# Side-chain replacements in a minibinder against bacterial hemoglobin

The target is bacterial hemoglobin from Colletotrichum, possibly one domain of it.

Target sequence: MAAEAADASVAHDSHPSPASARHEIEAVSAEKMAIIHATAPLLKENAMTITMSFYHSMKDVYPELVAKFARQPRQLSTAILAYCQLLDDPPKLMRGVERIAQIHVDAEITPDLYRLVGAGFVEAVGKVLGDEATDEVLGAWDDAFRVLSDVLIAREKQIYAQAQVTKSVGEN

Starting minibinder: SPDPYIETDEERLEFIAFLEREIARLKAAGNPENADKIKFLEEVLADAKANPGPQKKPPFFLIP

This is the structural model for those sequences.
Amino acid sequence: MAAEAADASVAHDSHPSPASARHEIEAVSAEKMAIIHATAPLLKENAMTITMSFYHSMKDVYPELVAKFARQPRQLSTAILAYCQLLDDPPKLMRGVERIAQIHVDAEITPDLYRLVGAGFVEAVGKVLGDEATDEVLGAWDDAFRVLSDVLIAREKQIYAQAQVTKSVGEN
Amino acid sequence: SPDPYIETDEERLEFIAFLEREIARLKAAGNPENADKIKFLEEVLADAKANPGPQKKPPFFLIP
């Protein structure tokens, strides 16, 4: 059962111990990871253009985000590129995830925002790269971002749950 | 000491140069479907010119 394989302890057959982050990363196929690594330099070369295309697509849906962050023209794409490439390196991935997840909890980032960013990013890549962004390439980046989002959402839920336990018990 | 969350004036000028190049590229391509994107980029360019540094870079999604 795939759902039980995603339990907090990473379930038994597909449910290994919590330290077995490799199984979570295998949700992105090796073929798609090869595409991610092969195409990341092309996306990096176009990072500012991709980010500005993303902000353009969001201007009516989420104008507060655009007004606040359009002056950060490289940061979102650079982060997505870096962390999607780490999906096949769980120790490095999780070090970054710990820091990012805490910032997202502090900023009250919601799962809905991940969905909006993922859809907007893939759309921006397609618009900027044109014919070089084949369905295969876009599908790989879409899948990679979705898995990265799931990893972050899962860690953020743990942080929220720990904060709730601390409040309930009090500081003793 | 410099705050890593501050946009420097040098960074602002580099962004202005990028926007000017991108707008020129889109105009030269002559595709009317880019008209709204050009308008958007011109608005961001005007904001960058009007608001010199230093400016705060707030932390955001995936950006620690």

All structures and binding outcomes here are computed rather than measured, and may be mistaken.

## Trial 1: Phe40Arg/Pro59Met

Phe40, in the binder's second helix, rests against target Met52, Tyr55, His56, Lys59 and Val66. Pro59, in its C-terminal loop, grazes target Phe69 and Ile103. What happens with arginine and methionine in their places?

Prediction: The variant comes out far behind the start, which remains the working design. No reliable binding pose emerges. Arginine's charge may suit this largely nonpolar patch poorly, though either replacement could be responsible.

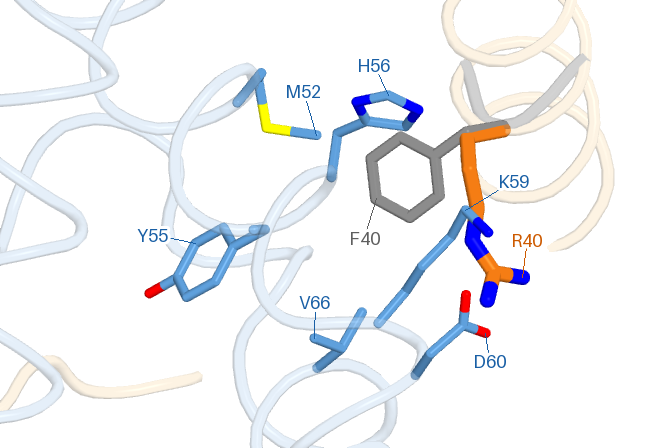
Phe40Arg laid onto the earlier pose, with the old side chain gray, the new one orange and target residues, including Met52, Tyr55 and His56, blue. Only one of the repeated predictions is pictured each time, with dashes for its possible hydrogen bonds; the description keeps to bonds found in a majority of the models.

## Trial 2: Glu22Val/Asp36Tyr/Val44Ile

First-helix Glu22 brushes target Thr49. In the second helix, Asp36 hydrogen-bonds to target His56 and pairs with Lys59, while Val44 meets target Met52. How do three more hydrophobic side chains fare?

Prediction: They fall far behind and are dropped. The binder cannot be placed with confidence. Losing aspartate's salt bridge is one plausible cause, and crowding by isoleucine is another.

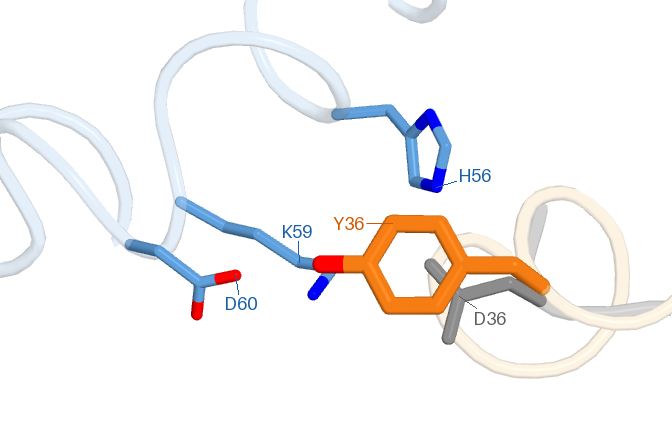
Asp36Tyr laid onto the earlier pose, beside target His56, Lys59 and Asp60.

## Trial 3: Asp47Tyr/Pro64Met

Second-helix Asp47 forms a salt bridge with target Arg71, and the binder's terminal Pro64 just reaches target Arg99 and Ile103. What follows from enlarging both?

Prediction: The working design stays far ahead. Tyr47 lies against target Val66, Ala67, Ala70 and Arg71, while Met64 touches target Ile109 and makes a backbone hydrogen bond with Lys68. The binder shifts, taking its Phe40 and Val44 off target Met52. The new contacts apparently cannot repay the lost packing and charge pair.

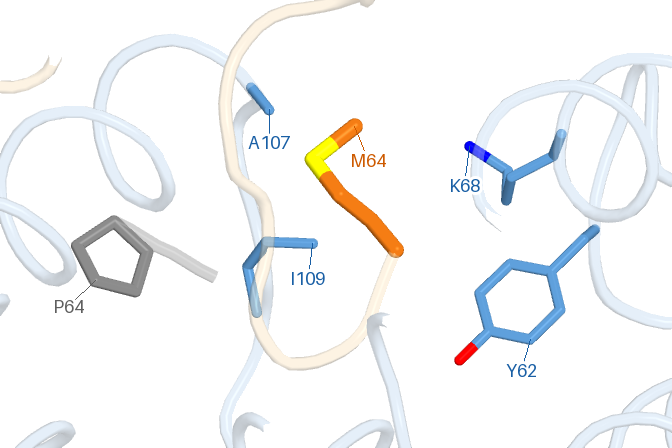
Pro64Met near target Lys68 and Ile109, with the old binder laid onto the new pose.

## Trial 4: Pro59Tyr/Phe60Lys

In the binder's loop, Phe60 leans on target Phe69, which Pro59 only skims. What if the aromatic ring comes one position earlier, followed by lysine?

Prediction: This pair comes out behind and is not kept. Tyr59 takes over the Phe69 contact, but Lys60 hardly engages the target. Binder Leu62 gains target Leu76, while binder Phe61 loses target Phe145. A charge may sit awkwardly in this hydrophobic stretch.

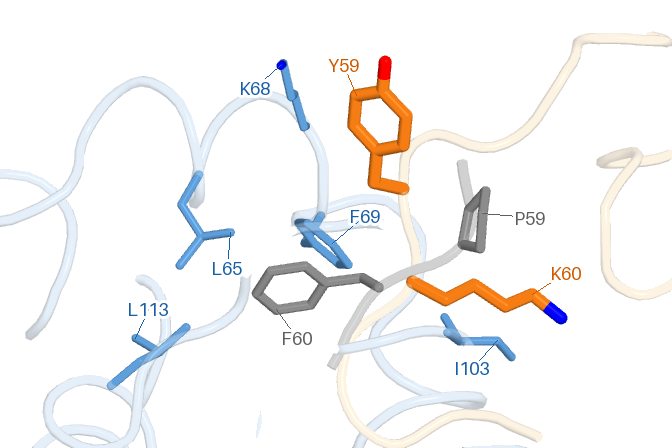
Pro59Tyr/Phe60Lys with target Leu65, Phe69 and Ile103.

## Trial 5: Phe40Leu/Lys57Arg

Binder Phe40 covers the target patch around Tyr55, and loop residue Lys57 touches target Gln72. How does the design respond to replacements that preserve hydrophobicity and charge, respectively?

Prediction: It lands far behind, so neither is retained. No dependable pose is found. Leucine may lack the breadth of a flat ring, although its effect cannot be separated from arginine's.

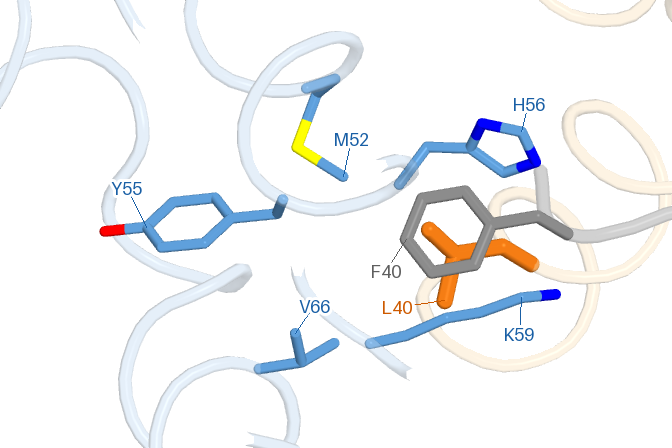
Phe40Leu with target Met52, Tyr55, His56 and Val66.

## Trial 6: Glu22Ser/Asn51Asp

Binder Glu22 has only marginal contact with target Thr49, while loop residue Asn51 makes a backbone hydrogen bond with target Arg71. What does removing one negative charge and adding another do?

Prediction: The variant finishes behind and is set aside. Asp51 keeps the backbone bond, and Ser22 has no lasting contact. Farther along, binder Phe61 loses target Ile109, and binder Leu62 loses its bond and packing with target His104. These distant losses may matter, but the local contacts do not explain them.

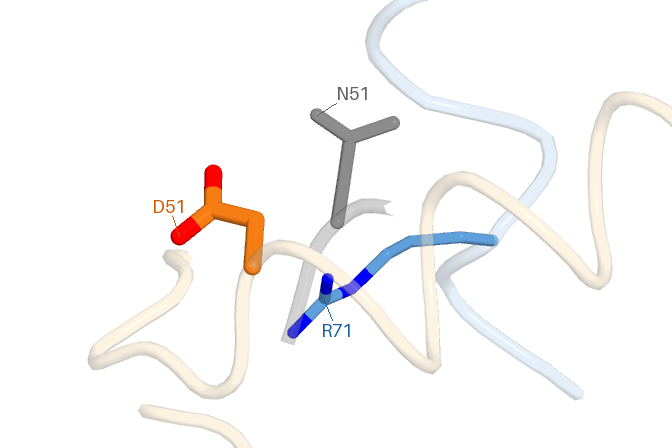
Asn51Asp beside target Arg71.

## Trial 7: Phe40Thr/Phe60Arg

Binder Phe40 sits against target Met52, Tyr55 and their neighbors, and binder Phe60 against target Phe69. What if both rings become polar side chains?

Prediction: The result is far behind, leaving the working design unchanged. Its placement is uncertain, but removing two broad nonpolar surfaces probably costs considerable packing.

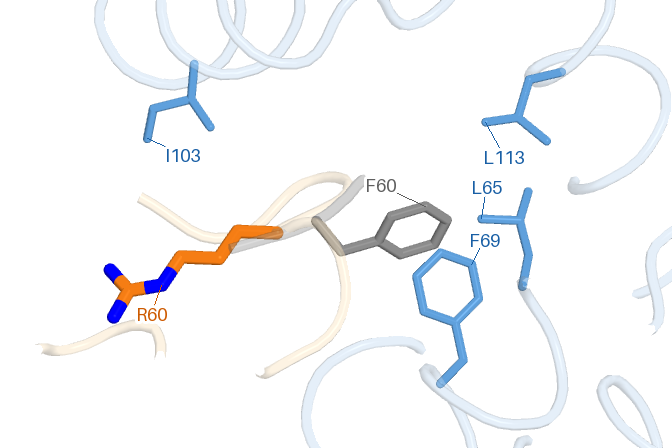
Phe60Arg with target Leu65, Phe69, Ile103 and Leu113.

## Trial 8: Phe40Gly/Leu62Ala

Loop residue Leu62 touches target His104 and Phe145, with a backbone hydrogen bond to the histidine. Binder Phe40 occupies the patch around target Tyr55. How does trimming both turn out?

Prediction: The trimmed binder comes out far behind and is discarded. It has no convincing pose. Both replacements remove hydrophobic bulk, and glycine may also loosen the helix.

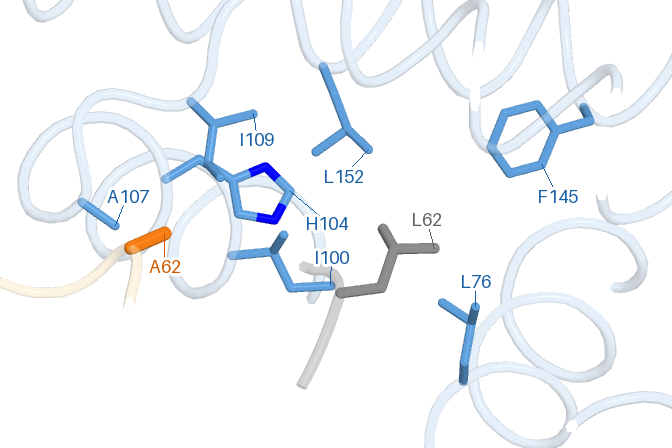
Leu62Ala laid onto the earlier pose, near target Leu76, His104 and Phe145.

## Trial 9: Asn51His/Phe60Gly/Leu62Phe

Along the binder's loop, Asn51 has a backbone bond with target Arg71, Phe60 meets target Phe69, and Leu62 meets target His104 and Phe145. What comes of changing all three?

Prediction: The trio comes out ahead and enters the working design. Phe62 keeps leucine's contacts, including the backbone bond, and adds target Leu76, Ala79, Tyr114 and Leu152. His51 and Gly60 make only glancing contact. Binder Phe61 trades target Tyr114 and Phe145 for Phe69 and Leu76. The larger ring plausibly fills a hydrophobic pocket better, perhaps helped by glycine's flexibility, but no replacement can be credited alone.

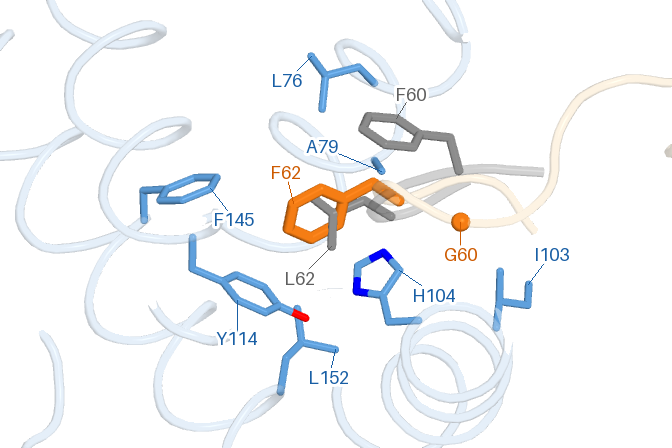
Phe60Gly/Leu62Phe among target Leu76, His104, Tyr114 and Phe145.

## Trial 10: Phe15Ala/Asp47Tyr

First-helix Phe15 contacts target Met48, Met52, Arg71 and Pro73, and binder Asp47 pairs with that same arginine. What is the effect of removing one ring and adding another?

Prediction: The exchange ends far behind and is not adopted. Ala15 retains only target Pro73. Tyr47 touches and hydrogen-bonds to target Arg71 but cannot form a salt bridge. Although binder Phe62 gains target Ile80 and Leu148, the losses along the helices probably dominate.

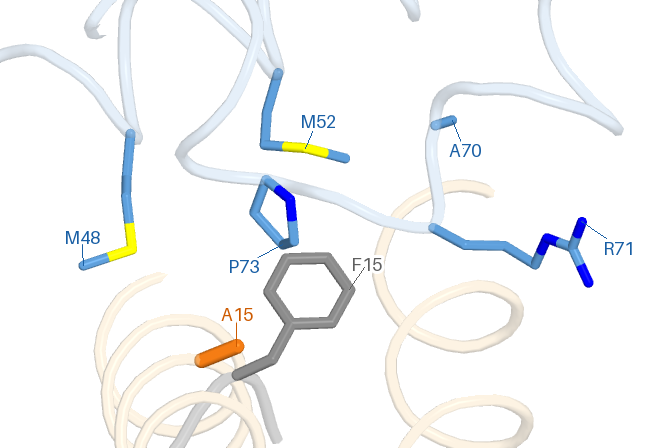
Phe15Ala with target Met48, Met52, Arg71 and Pro73.

## Trial 11: Phe15Ile/Arg25Tyr/His51Tyr

Binder Phe15 lies on the patch containing target Met52 and Pro73. First-helix Arg25 and loop residue His51 lightly brush target Thr49 and Arg71, respectively. How do isoleucine and two tyrosines compare?

Prediction: The working design remains far ahead. With no trustworthy pose, the cause is unclear. Isoleucine, shorter and branched near the backbone, may not span the surface that phenylalanine covers.

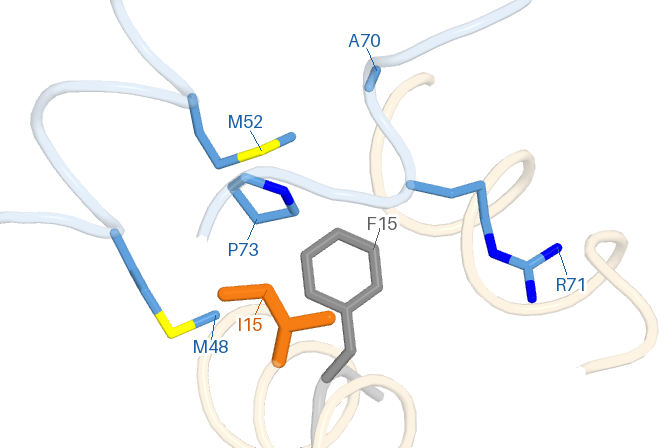
Phe15Ile laid onto the earlier pose, near target Met48, Met52 and Pro73.

## Trial 12: Glu7Tyr/Lys37Phe

Glu7, in the binder's N-terminal loop, forms a salt bridge with target Arg71. Second-helix Lys37 lies along target Ser53 and His56. What if both charges give way to rings?

Prediction: This version comes out ahead and becomes the working design. Tyr7 hydrogen-bonds to the backbone of target Arg71 and rests on Gln72. Phe37 keeps lysine's partners and adds target Thr49 and Met52. Binder Glu22 also gains a hydrogen bond to Thr49, though some packing is lost elsewhere. Broader coverage of the target helix and tyrosine's new bond may both contribute.

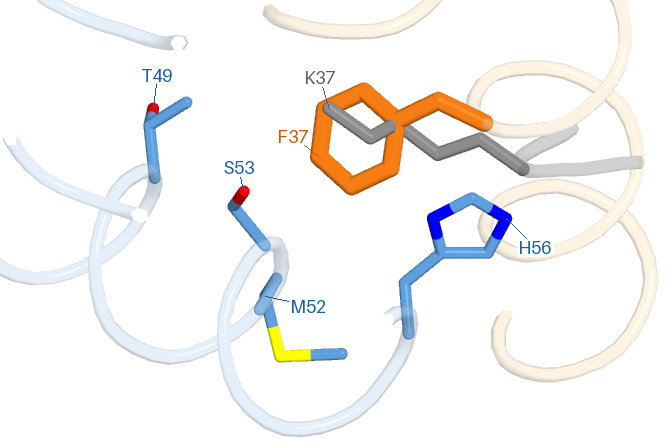
Lys37Phe against target Thr49, Met52, Ser53 and His56.

## Trial 13: Phe15Tyr/Phe40Leu

Binder Phe15 touches target Met48, Met52, Arg71 and Pro73, while binder Phe40 now meets target Tyr55, His56 and Val66. What happens when the first gains a hydroxyl and the second becomes leucine?

Prediction: The pair drops far behind and is rejected. The binder shifts: Tyr15 hydrogen-bonds to the backbone of target Ala70 and keeps Pro73 but leaves both methionines, and Leu40 reaches only target Ala67. Both phenylalanines likely help seat the helices.

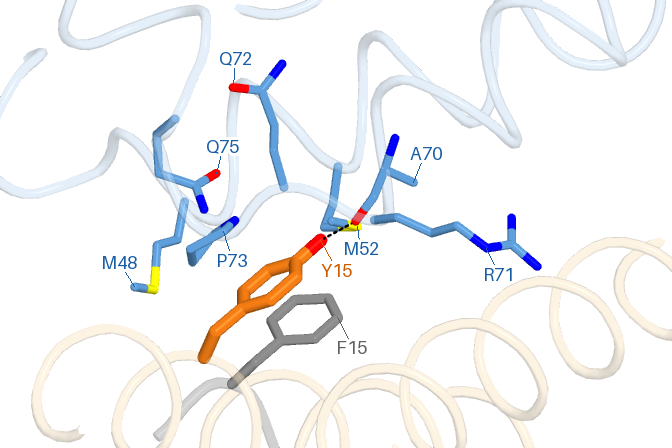
Phe15Tyr with target Met48, Met52, Ala70 and Pro73.

## Trial 14: Gln55Lys/Pro59Gly

In the binder's loop, Gln55 hydrogen-bonds to target Gln72, and Pro59 grazes target Phe69. Where do lysine and glycine leave the design?

Prediction: They put it behind and are not carried forward. Neither holds a consistent target contact, and binder Phe61 swaps target Leu113 for Phe69. The missing hydrogen bond or a floppier loop could account for this.

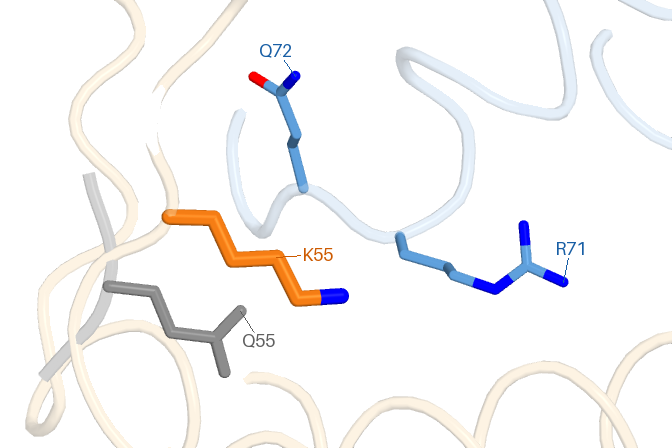
Gln55Lys near target Arg71 and Gln72.

## Trial 15: Glu22Asn/Phe40Tyr/Phe61Met

Binder Glu22 bonds to target Thr49, and binder Phe40 touches target Tyr55, His56 and Val66. Loop residue Phe61 contacts target His104, Ile109, Leu113 and Val117. How do asparagine, tyrosine and methionine fare?

Prediction: Together they come out far behind, and the working design stands. Asn22 loses the bond, Tyr40 exchanges target Val66 for Met52 and Lys59, and binder Asp36 loses target His56. Met61 still finds nonpolar partners, including target Phe69 and Val117. Lost hydrogen bonds or an awkwardly placed hydroxyl may contribute, but the contacts only partly explain so large a gap.

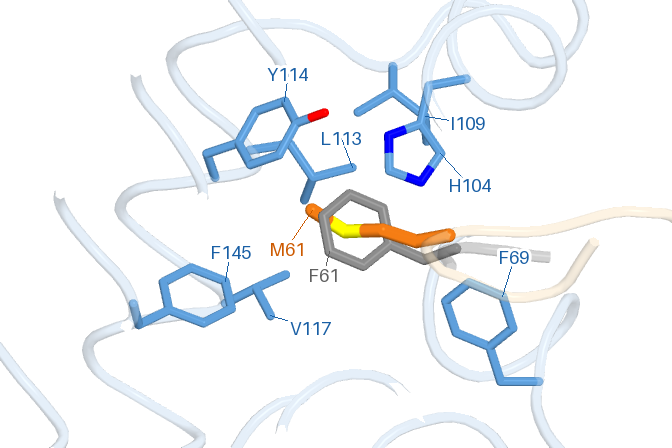
Phe61Met among target Phe69, Ile109, Leu113 and Val117.

## Trial 16: Pro58Val/Ile63Phe

In the binder's loop, Pro58 rests on target Lys68 and Phe69, and Ile63 on target Arg74. What do valine and phenylalanine do here?

Prediction: The variant moves ahead, and both replacements are kept. Val58 retains proline's partners, touches target Gln72 and makes backbone hydrogen bonds with Gln72 and Arg74. Phe63 settles among target Ala79, Ile80, Tyr83 and Ile100. Binder Glu43 gains a salt bridge with target Lys59, while binder Phe61 and Phe62 give up some contacts. Replacing proline frees a backbone NH, and the new ring finds nonpolar surroundings, so either may help.

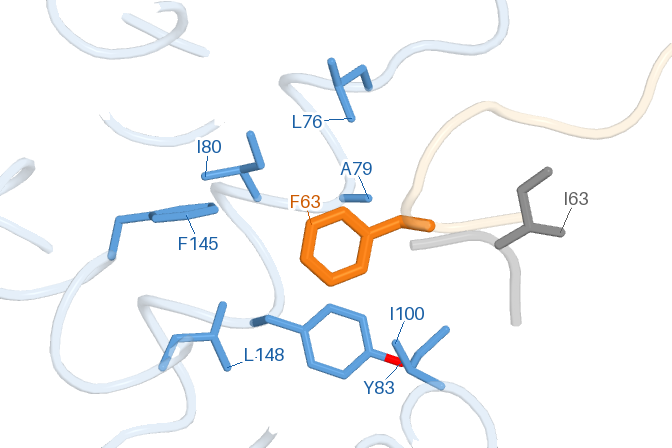
Ile63Phe among target Ala79, Ile80, Tyr83 and Ile100.

## Glu7Tyr/Lys37Phe/Asn51His/Pro58Val/Phe60Gly/Leu62Phe/Ile63Phe together

The best design combines trials 9, 12 and 16. It comes out far ahead of the start in the prediction, with a confidently modelled interface.

Final sequence: SPDPYIYTDEERLEFIAFLEREIARLKAAGNPENADFIKFLEEVLADAKAHPGPQKKVPGFFFP

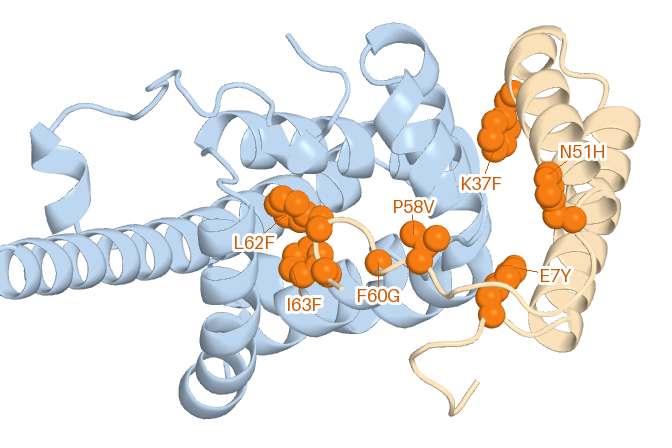
The final complex, with the target pale blue, the binder pale orange and the replaced side chains as orange spheres.

## What this target wants from a binder

The predictions favor phenylalanine at binder positions 15, 37 and 40, surrounding target Met52 together with binder Phe18, Leu41 and Val44. Around this core, acidic side chains at 43 and 47 pair with target Lys59 and Arg71, Glu22 bonds to target Thr49, and Tyr7 rests on target Gln72.

In the C-terminal loop, they favor phenylalanines at 61, 62 and 63, reaching the target surfaces around Phe69, Tyr114 and Tyr83, respectively. These accompany a flexible glycine at 60 and a valine at 58 whose backbone can hydrogen-bond.

The predictions argue against replacing binder Phe15 or Phe40, even with tyrosine, trading Asp36 or Asp47 for tyrosine, or putting a positive charge at 60. Because every trial combines replacements, each single-position preference remains an inference.